Substitutions in a helical minibinder against a MarR-type protein

Target, the HTH marR-type domain-containing protein of Desulfovibrio desulfuricans: MSTSRKYADGEALHTLFRQVFALQSALAVTMDEVHEKAGLGTPQVKVMDLLQRHGTATVPEIAGGLSVSRQFVQTVCNGLEAKGLIAFSDNPRHVRSRLASLTASGQKVFASFRQAEAAFIESKLQHFDSVEVAEATALLCNLCSCMECLRRKKSSR

Starting binder: NEELEIAQREYQYLSRQANQVFWALMRRSDDDDDDDEFKRLIKEYEYFEEMKEIILRLIRKLEQ

Backbone model:
């Protein structure tokens, strides 16, 4: 069985990665504006998103997932807890590592925020072809998986 | 109304300041040290977030 398509060479992939980095920089500015309008700061959204995806996490796990210090994560979590958006519970596996999770109010606020974020993005970025977006999304997901695999192999040396 | 617009601009300013501090802390994420500059950045972030809360409450009252 042979493939019907040429594989991208290293220069083509490197050019793509440069565009991903440039896009990430541009999105950082845009996302700050969206978060500002909704009344949630960027670090708060990142913590809530992680908890939505994982259900529960300890502060060290959140810090590792976001690549920021444990002290900063604790500061962000304290603010979210004071707003009633997250709660801490006992961790049956480790008595000193409490588990953070979204409260019912936090889940509702985050869902409403995601809907508002999508509407804001749509209002600013119109007329993108849906098939092209889906194909690019699949390609980027594939690349992320490959990079994770390479990271694990490097760690096993 | 003018008061609401002023409050919204102050909220936006405070949000931008808090985000700038967040990105500065993000740059230091693989060096989790306890130095005085790191502690000052944490306190600065906390200050801006507290001020954002105050202004947000004002905005919500003014929108009623």
């Amino acid at each position: 069985m042979s493939t019907s398509r040429k594989y991208a060479d290293g220069e083509a992939l490197h050019t793509l990665f440069r565009q991903v980095f440039a896009l990430q920089s541009a999105l950082a500015v845009t996302m700050d504006e969206v978060h500002e309008k909704a009344g949630l700061g960027t670090p708060q959204v990142k913590v809530m998103d992680l908890l939505q995806r994982h259900g529960t996490a300890t502060v060290p796990e959140i810090a590792g997932g976001l690549s920021v210090s444990r002290q900063f994560v604790q500061t962000v979590c304290n603010g979210l807890e004071a707003k009633g958006l997250i709660a801490f519970s006992d961790n049956p596996r480790h008595v000193r590592s409490r588990l953070a999770s979204l409260t019912a109010s936090g889940q509702k606020v985050f869902a409403s925020f995601r809907q508002a974020e999508a509407a804001f993005i749509e209002s600013k970025l119109q007329h993108f072809d849906s098939v092209e977006v889906a194909e690019a999304t699949a390609l980027l997901c594939n690349l992320c998986s490959c990079m994770e695999c390479l990271r694990r192999k490097k760690s096993s040396r | 109304n003018e008061e609401l617009e002023i409050a919204q601009r102050e909220y936006q300013y405070l949000s931008r300041q808090a985000n700038q501090v967040f990105w500065a802390l993000m740059r230091r994420s693989d060096d989790d040290d306890d130095d005085d500059e790191f502690k000052r950045l944490i306190k600065e972030y906390e200050y801006f977030e507290e001020m954002k809360e105050i202004i947000l409450r004002l905005i919500r009252k003014l929108e009623q």

The site on the target was mostly helical, spanning the acidic Asp32 and Glu36, a stretch from Gly39 to Lys46, the Ser67–Ser69 loop and the following helix from Arg70 to Lys83. The binder, two helices joined by an aspartate-rich loop, began without a reliable placement on it. Nothing here was measured: the structures were predicted, and every statement about binding was inferred from them. Each step made substitutions in the template, the best binder up to that point, and was compared with it.

Step 1 combined p.Met26Ala and p.Glu46His and scored below the template. One shortened a side chain in the first helix and the other removed an acid from the second. Neither design docked convincingly, so there were no contacts to explain the drop.

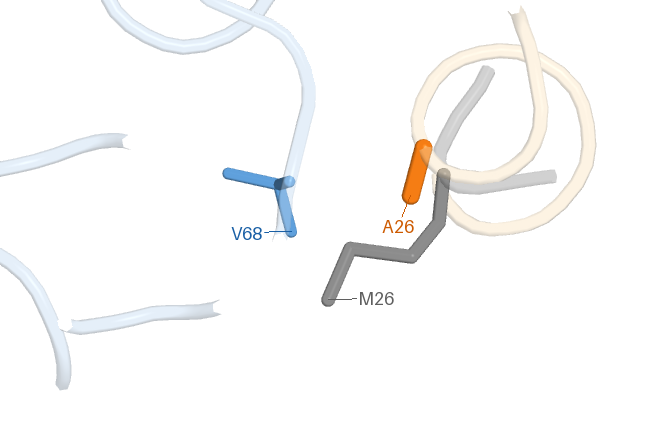
The p.Met26Ala substitution near target Val68, with the old binder laid onto the new pose; close-ups show old side chains in gray, new ones in orange and target residues in blue. Throughout, dashed lines are the polar contacts of just the one model drawn; some don't hold up in repeat predictions, and the text doesn't count them.

With p.Tyr13Arg, p.Glu53Leu and p.Leu56Gln in step 2, the modelled interaction got weaker. Two hydrophobic side chains became polar and an acid became hydrophobic, but the binder still had no settled position, leaving the cause unknown.

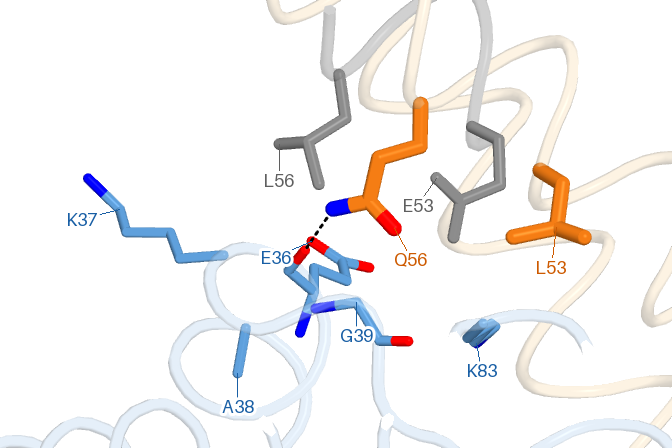
The p.Glu53Leu and p.Leu56Gln substitutions with target Glu36, Lys37, Ala38, Gly39 and Lys83.

Step 3 paired p.Phe22Pro with p.Glu53Leu and also scored lower. Proline lacks the backbone NH that a helix needs and may have disturbed the first helix, although the placement remained too uncertain to interpret.

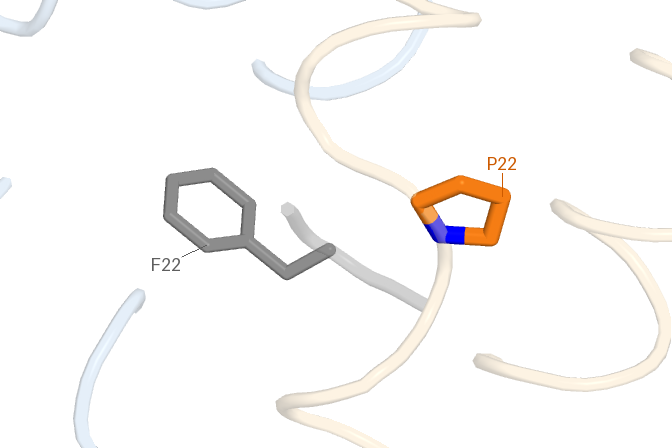
The p.Phe22Pro substitution, with the old binder laid onto the new pose and no target residue near enough to draw.

Step 4, p.Phe22Thr with p.Met26Gln, scored far above the template and replaced it. A credible complex appeared, in which binder Thr22 lay against target Pro43 and Phe72, and binder Gln26 against target Val68. Glutamine has roughly methionine's reach but a polar tip, which might suit the edge of a loop. This step alone could not apportion the credit.

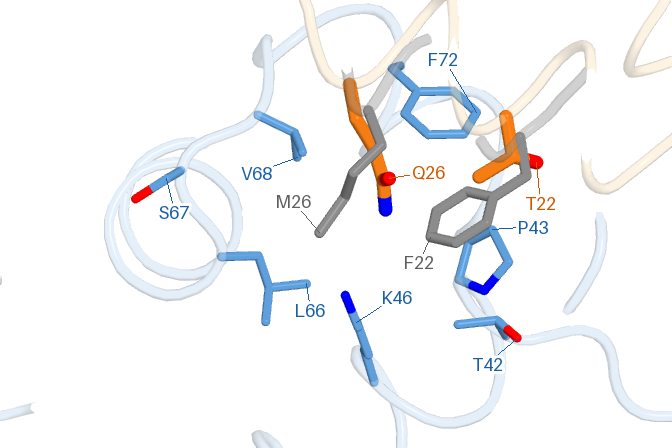
The p.Phe22Thr and p.Met26Gln substitutions with target Pro43, Leu66, Val68 and Phe72.

In step 5, p.Leu25Ala, p.Arg28Glu and p.Ile42Leu made the modelled interaction much weaker, and the defined docking disappeared. Binder Leu25 and Ile42 had both touched target Phe72, with Ile42 also reaching Thr75, while binder Arg28 only grazed target Ser69. Disturbed packing around the aromatic ring was a plausible cause, though the charge reversal could have contributed.

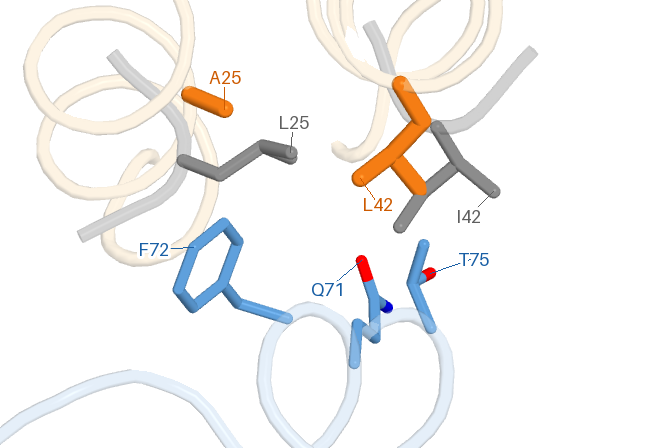
The p.Ile42Leu and p.Leu25Ala substitutions with target Gln71, Phe72 and Thr75.

The step 6 design, carrying p.Asp30Thr and p.Lys52Ser, scored below the template. Binder Asp30 had formed a salt bridge with target Arg70 and a hydrogen bond to its backbone, whereas neutral Thr30 merely rested on target Ser69. Binder Ser52 gave up the lysine's faint touch on target Gly39's loop at Gly41, and binder Ile42 left target Thr75. New polar contacts with target Asp32 and Glu36 apparently did not compensate.

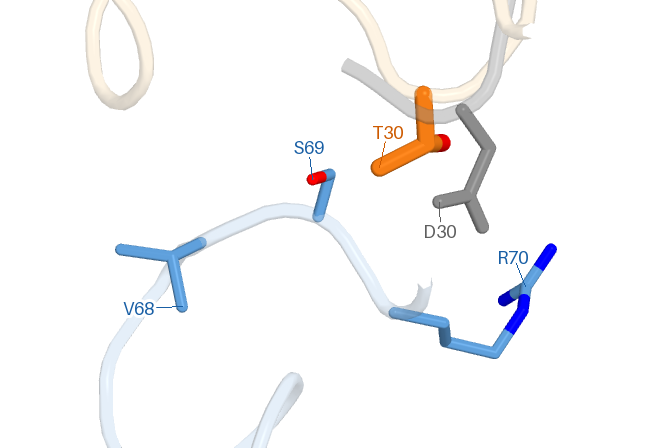
The p.Asp30Thr substitution with target Val68, Ser69 and Arg70.

Step 7 introduced p.Ser15Asp and p.Ser29Gly and scored about level with the template, which was kept. Binder Ser15 had made no lasting contact, and Asp15 put a negative charge near target Asp32. Binder Gly29 brushed target Ser69 just as the serine had. Any repulsion between the acids was evidently small or offset.

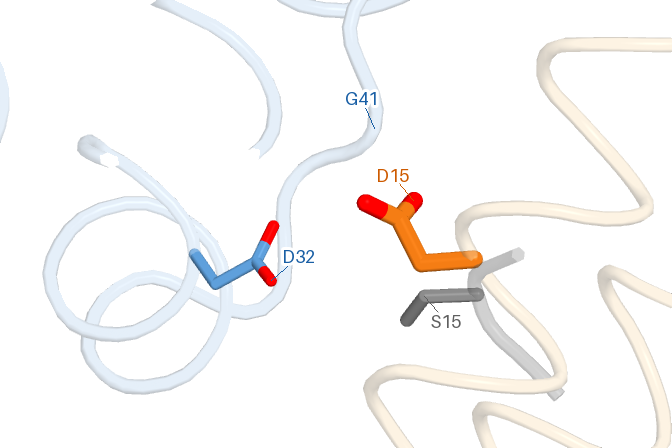
The p.Ser15Asp substitution with target Asp32 and Gly41.

Step 8 brought together p.Leu25Ala, p.Phe38Ile and p.Glu46Lys, and fell far below the template. All three positions kept their target partners: Ala25 met Phe72, Ile38 met Gln71 and now Ser69, and Lys46 met Thr75. Binder Asp30 stopped packing against target Arg70, but the contacts hardly explained so large a fall. Ala25 had now featured in two steep declines, hinting that a methyl group covered Phe72 too thinly.

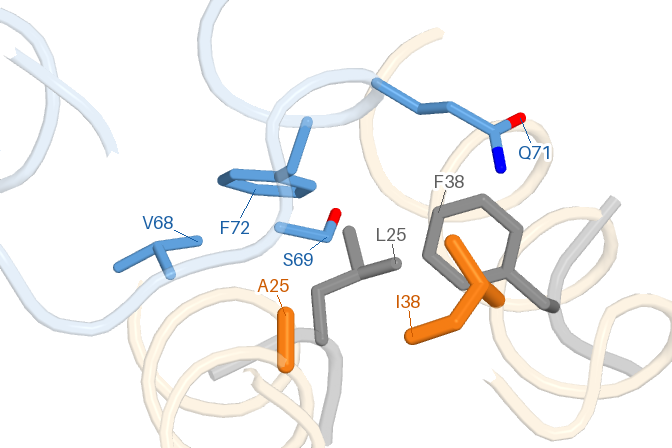
The p.Phe38Ile and p.Leu25Ala substitutions with target Val68, Ser69, Gln71 and Phe72.

The modelled interaction weakened sharply in step 9, with p.Asn19His and p.Glu49Leu. Binder Asn19 and Glu49 had only skimmed target Thr42 and Gln44, respectively, yet the variant could not be placed reliably. A bulkier ring or a hydrophobic group may have fitted these polar margins poorly.

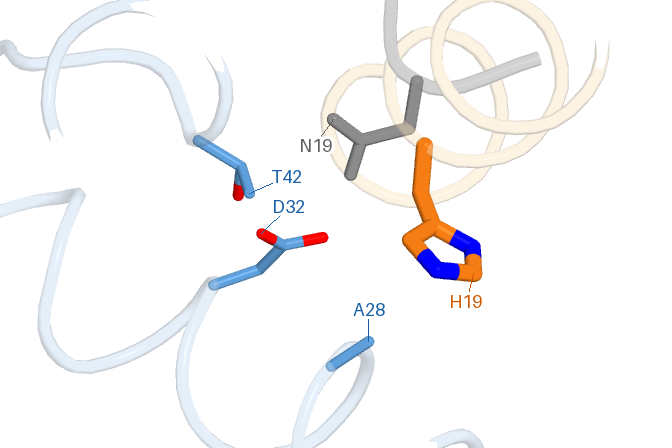
The p.Asn19His substitution with target Ala28, Asp32 and Thr42.

For step 10, p.Glu46Pro and p.Glu49Gln gave a design that scored well below the template and had no dependable docking. Binder Glu46 had rested on target Thr75, and proline there probably distorted the second helix. The milder acid-to-amide change beside target Gln44 could not be judged separately.

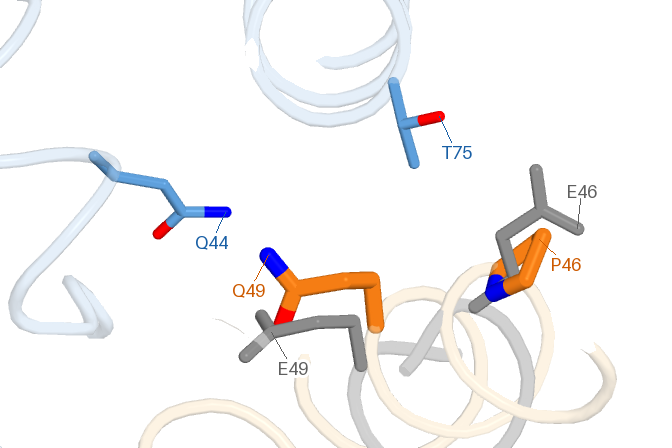
The p.Glu46Pro and p.Glu49Gln substitutions with target Gln44 and Thr75, the variant laid onto the earlier design's pose.

Step 11 made p.Gln26Arg, p.Arg28Met and p.Ser29Lys; the modelled interaction became far weaker. Gone with the defined complex were binder Gln26's contact with target Val68 and the light touches of binder positions 28 and 29 on target Ser69. Long cationic side chains may have been unwelcome near target Lys46 and Arg70.

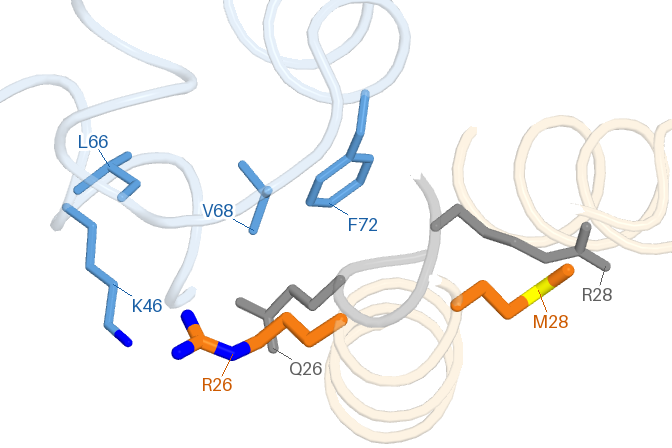
The p.Gln26Arg and p.Arg28Met substitutions with target Lys46, Leu66, Val68 and Phe72.

A large drop followed p.Ile42Val and p.Glu53Pro in step 12, which scored far under the template and left the binder's position uncertain. Valine shortened a side chain that had spanned target Phe72 and Thr75. Proline removed a salt bridge to target Lys83 and threatened the helix itself. Either could have been responsible.

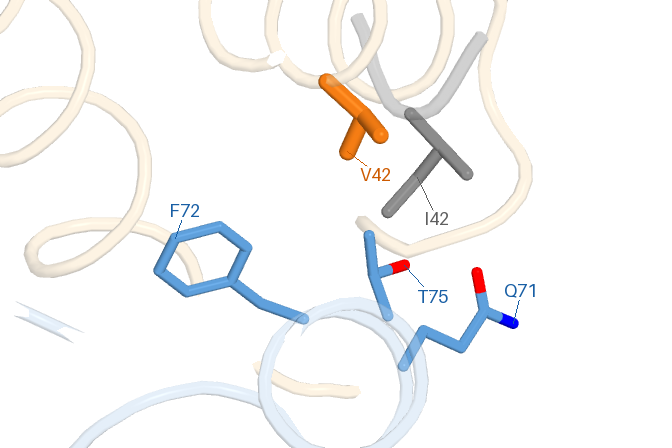
The p.Ile42Val substitution with target Gln71, Phe72 and Thr75.

Step 13 combined p.Ser15Asp with p.Thr22Phe, scored above the template and was carried forward. Where threonine had reached only target Pro43 and Phe72, the restored phenylalanine also covered Thr42, Lys46 and Val68. Binder Asp15 again sat near target Asp32, which now formed a salt bridge with binder Arg16. Binder Gln26 gained a hydrogen bond to the target Leu66 backbone, while binder Asp30 lost its packing and backbone bond with target Arg70.

Since Asp15 had been part of an unchanged result in step 7, the ring's wider coverage was the likelier source of the gain. Its return also suggested that Gln26, rather than the removal of phenylalanine, had enabled docking in step 4.

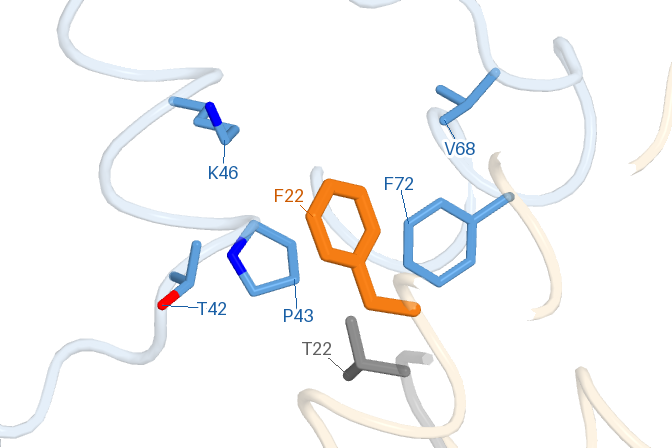
The p.Thr22Phe substitution with target Thr42, Pro43, Lys46, Val68 and Phe72.

In step 14, p.Gln12Lys and p.Val21Ala weakened the modelled interaction. Binder Gln12 had packed against target Asp32, but lysine scarcely reached it, so an opposite charge nearby brought no salt bridge. Binder position 21 had no stable target contact with either side chain, and any effect there was presumably indirect.

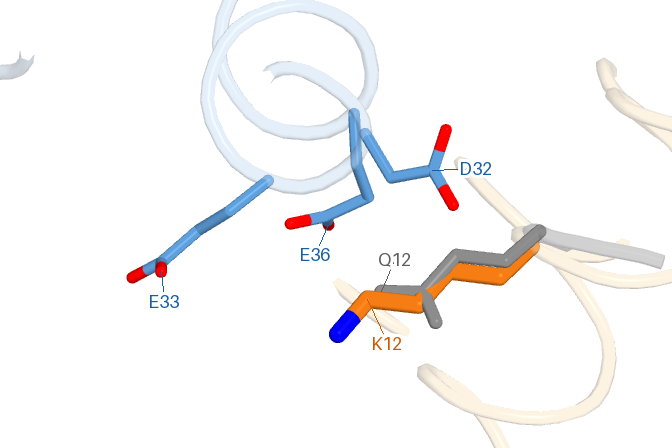
The p.Gln12Lys substitution with target Asp32, Glu33 and Glu36.

With p.Ser29Gly, p.Asp34Tyr and p.Phe38Ile in step 15, the modelled interaction grew stronger, and this design became the template. Binder Gly29 made a backbone-to-backbone hydrogen bond with target Ser69, where serine had made no lasting contact. Binder Ile38 kept target Ser69 but released Gln71, which binder Ile42 picked up, and binder Asp30 settled against target Val68. Binder position 34 stayed off the target. Glycine's flexibility may have let the loop fit more closely, but it had made no such bond in step 7, and Ile38 had been part of step 8's decline, so no single substitution could be credited.

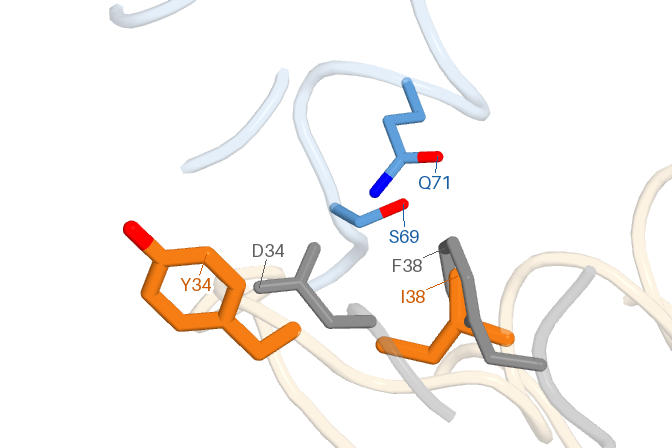
The p.Phe38Ile and p.Asp34Tyr substitutions with target Ser69 and Gln71.

Step 16, p.Gln8Leu with p.Phe22Arg, scored far below the template and yielded no trustworthy complex. Binder Gln8 had lain against target Glu36, an acid poorly matched to leucine. Probably more important, arginine brought a charge into the largely nonpolar patch that binder Phe22 had covered, next to target Lys46.

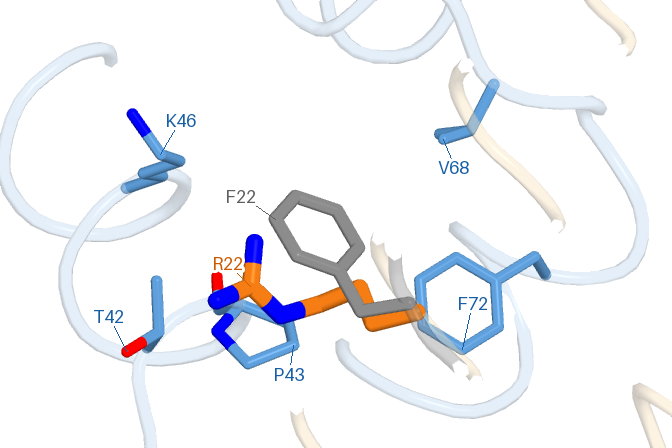
The p.Phe22Arg substitution with target Thr42, Pro43, Lys46, Val68 and Phe72, the variant laid onto the earlier design's pose.

After p.Tyr11Met and p.Arg60Glu in step 17, the modelled interaction was much weaker. Binder Tyr11 had packed against target Glu36, which methionine only grazed. Binder Glu60 lost the arginine's slight contacts with target Lys37, Ala38 and Gly39. Both the missing ring and the added acid near a helix's electronegative C-terminal end could have mattered.

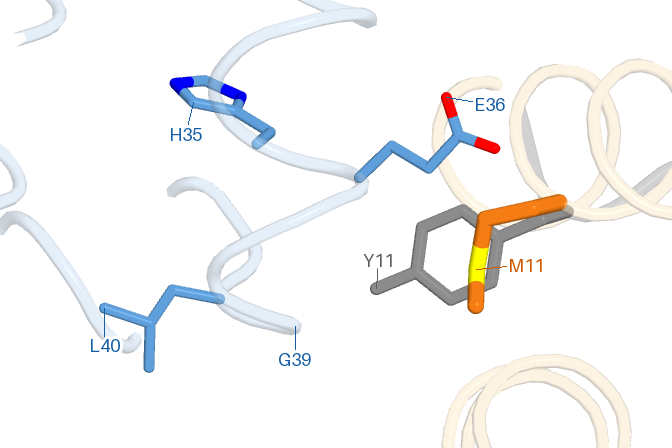
The p.Tyr11Met substitution with target His35, Glu36, Gly39 and Leu40.

Step 18 introduced p.Asp32Tyr and p.Tyr45Arg, scoring far lower and losing any clear placement. Binder Asp32 had formed a salt bridge with target Arg70 and hydrogen bonds with Gln71. Binder Tyr45 had covered target Pro43, Phe72, Thr75 and Val76. Swapping a charged anchor for a ring and a well-packed ring for a charge probably mismatched both places.

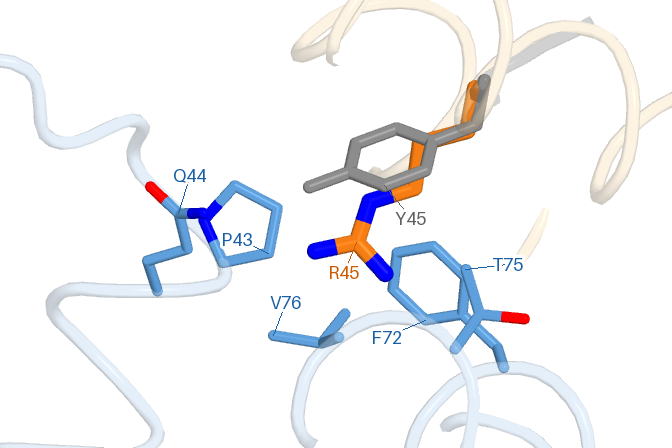
The p.Tyr45Arg substitution with target Pro43, Gln44, Phe72, Thr75 and Val76, the variant laid onto the earlier design's pose.

In step 19, p.Tyr11Leu and p.Leu56Arg put the design far below the template. Binder Leu11, like methionine before it, made only marginal contact with target Glu36, and binder Arg56 kept just a light touch on target Gly39. Binder Ile59 left target Glu36, binder Gln12 shifted onto it from target Asp32, and the salt bridge from binder Glu53 to target Lys83 broke. Two large declines without Tyr11 suggested that its ring mattered, though neither isolated it.

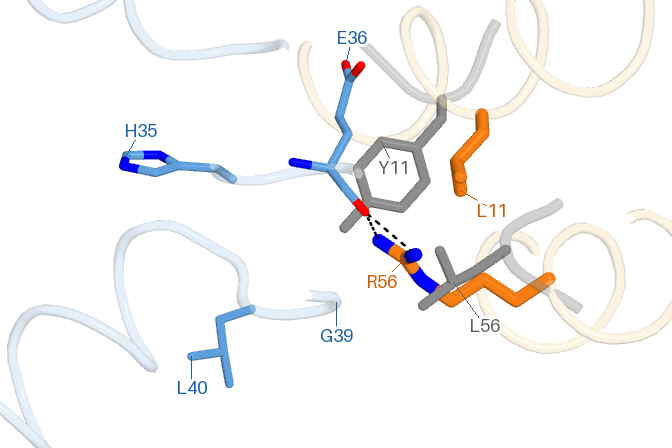
The p.Tyr11Leu and p.Leu56Arg substitutions with target His35, Glu36, Gly39 and Leu40.

The best design was that of step 15, which scored far above the start and had a confidently predicted interface. It retained p.Ser15Asp, p.Met26Gln, p.Ser29Gly, p.Asp34Tyr and p.Phe38Ile.

Final binder: NEELEIAQREYQYLDRQANQVFWALQRRGDDDDYDDEIKRLIKEYEYFEEMKEIILRLIRKLEQ

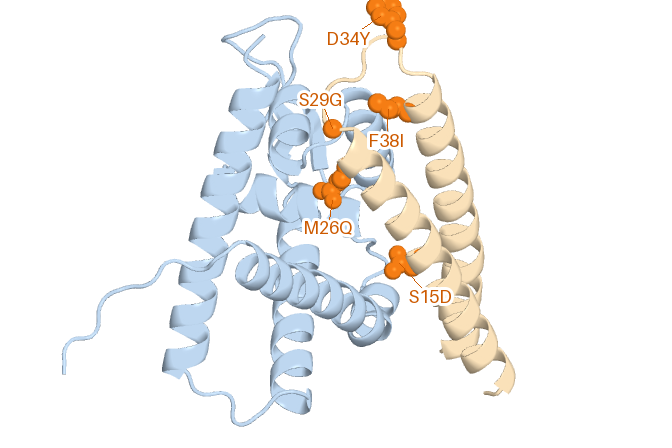
The whole final complex, with the target pale blue, the binder pale orange and side chains that differ from the start as orange spheres.

The predictions favored a hydrophobic core over target Pro43, Val68, Phe72 and Val76, supplied by aromatic binder Phe22 and Tyr45 and aliphatic Leu25 and Ile42. Along the target's Leu66–Gln71 stretch, they favored the binder's neutral polar Gln26, flexible Gly29 and acidic loop residues, especially Asp32 facing target Arg70. At the edges, binder Tyr11 lay on target Glu36, Arg16 paired with target Asp32, Asn19 and Glu46 hydrogen-bonded to target Thr42 and Thr75, and Glu53 paired with target Lys83.

The predictions disfavored designs with prolines within the helices, arginine at binder positions 22, 26 or 45, or smaller side chains at 11, 25 or 42, although substitutions always came in groups. Binder Asp15 and Glu63, close to target Asp32 and Glu36, appeared to be tolerated like-charge pairings with no demonstrated benefit.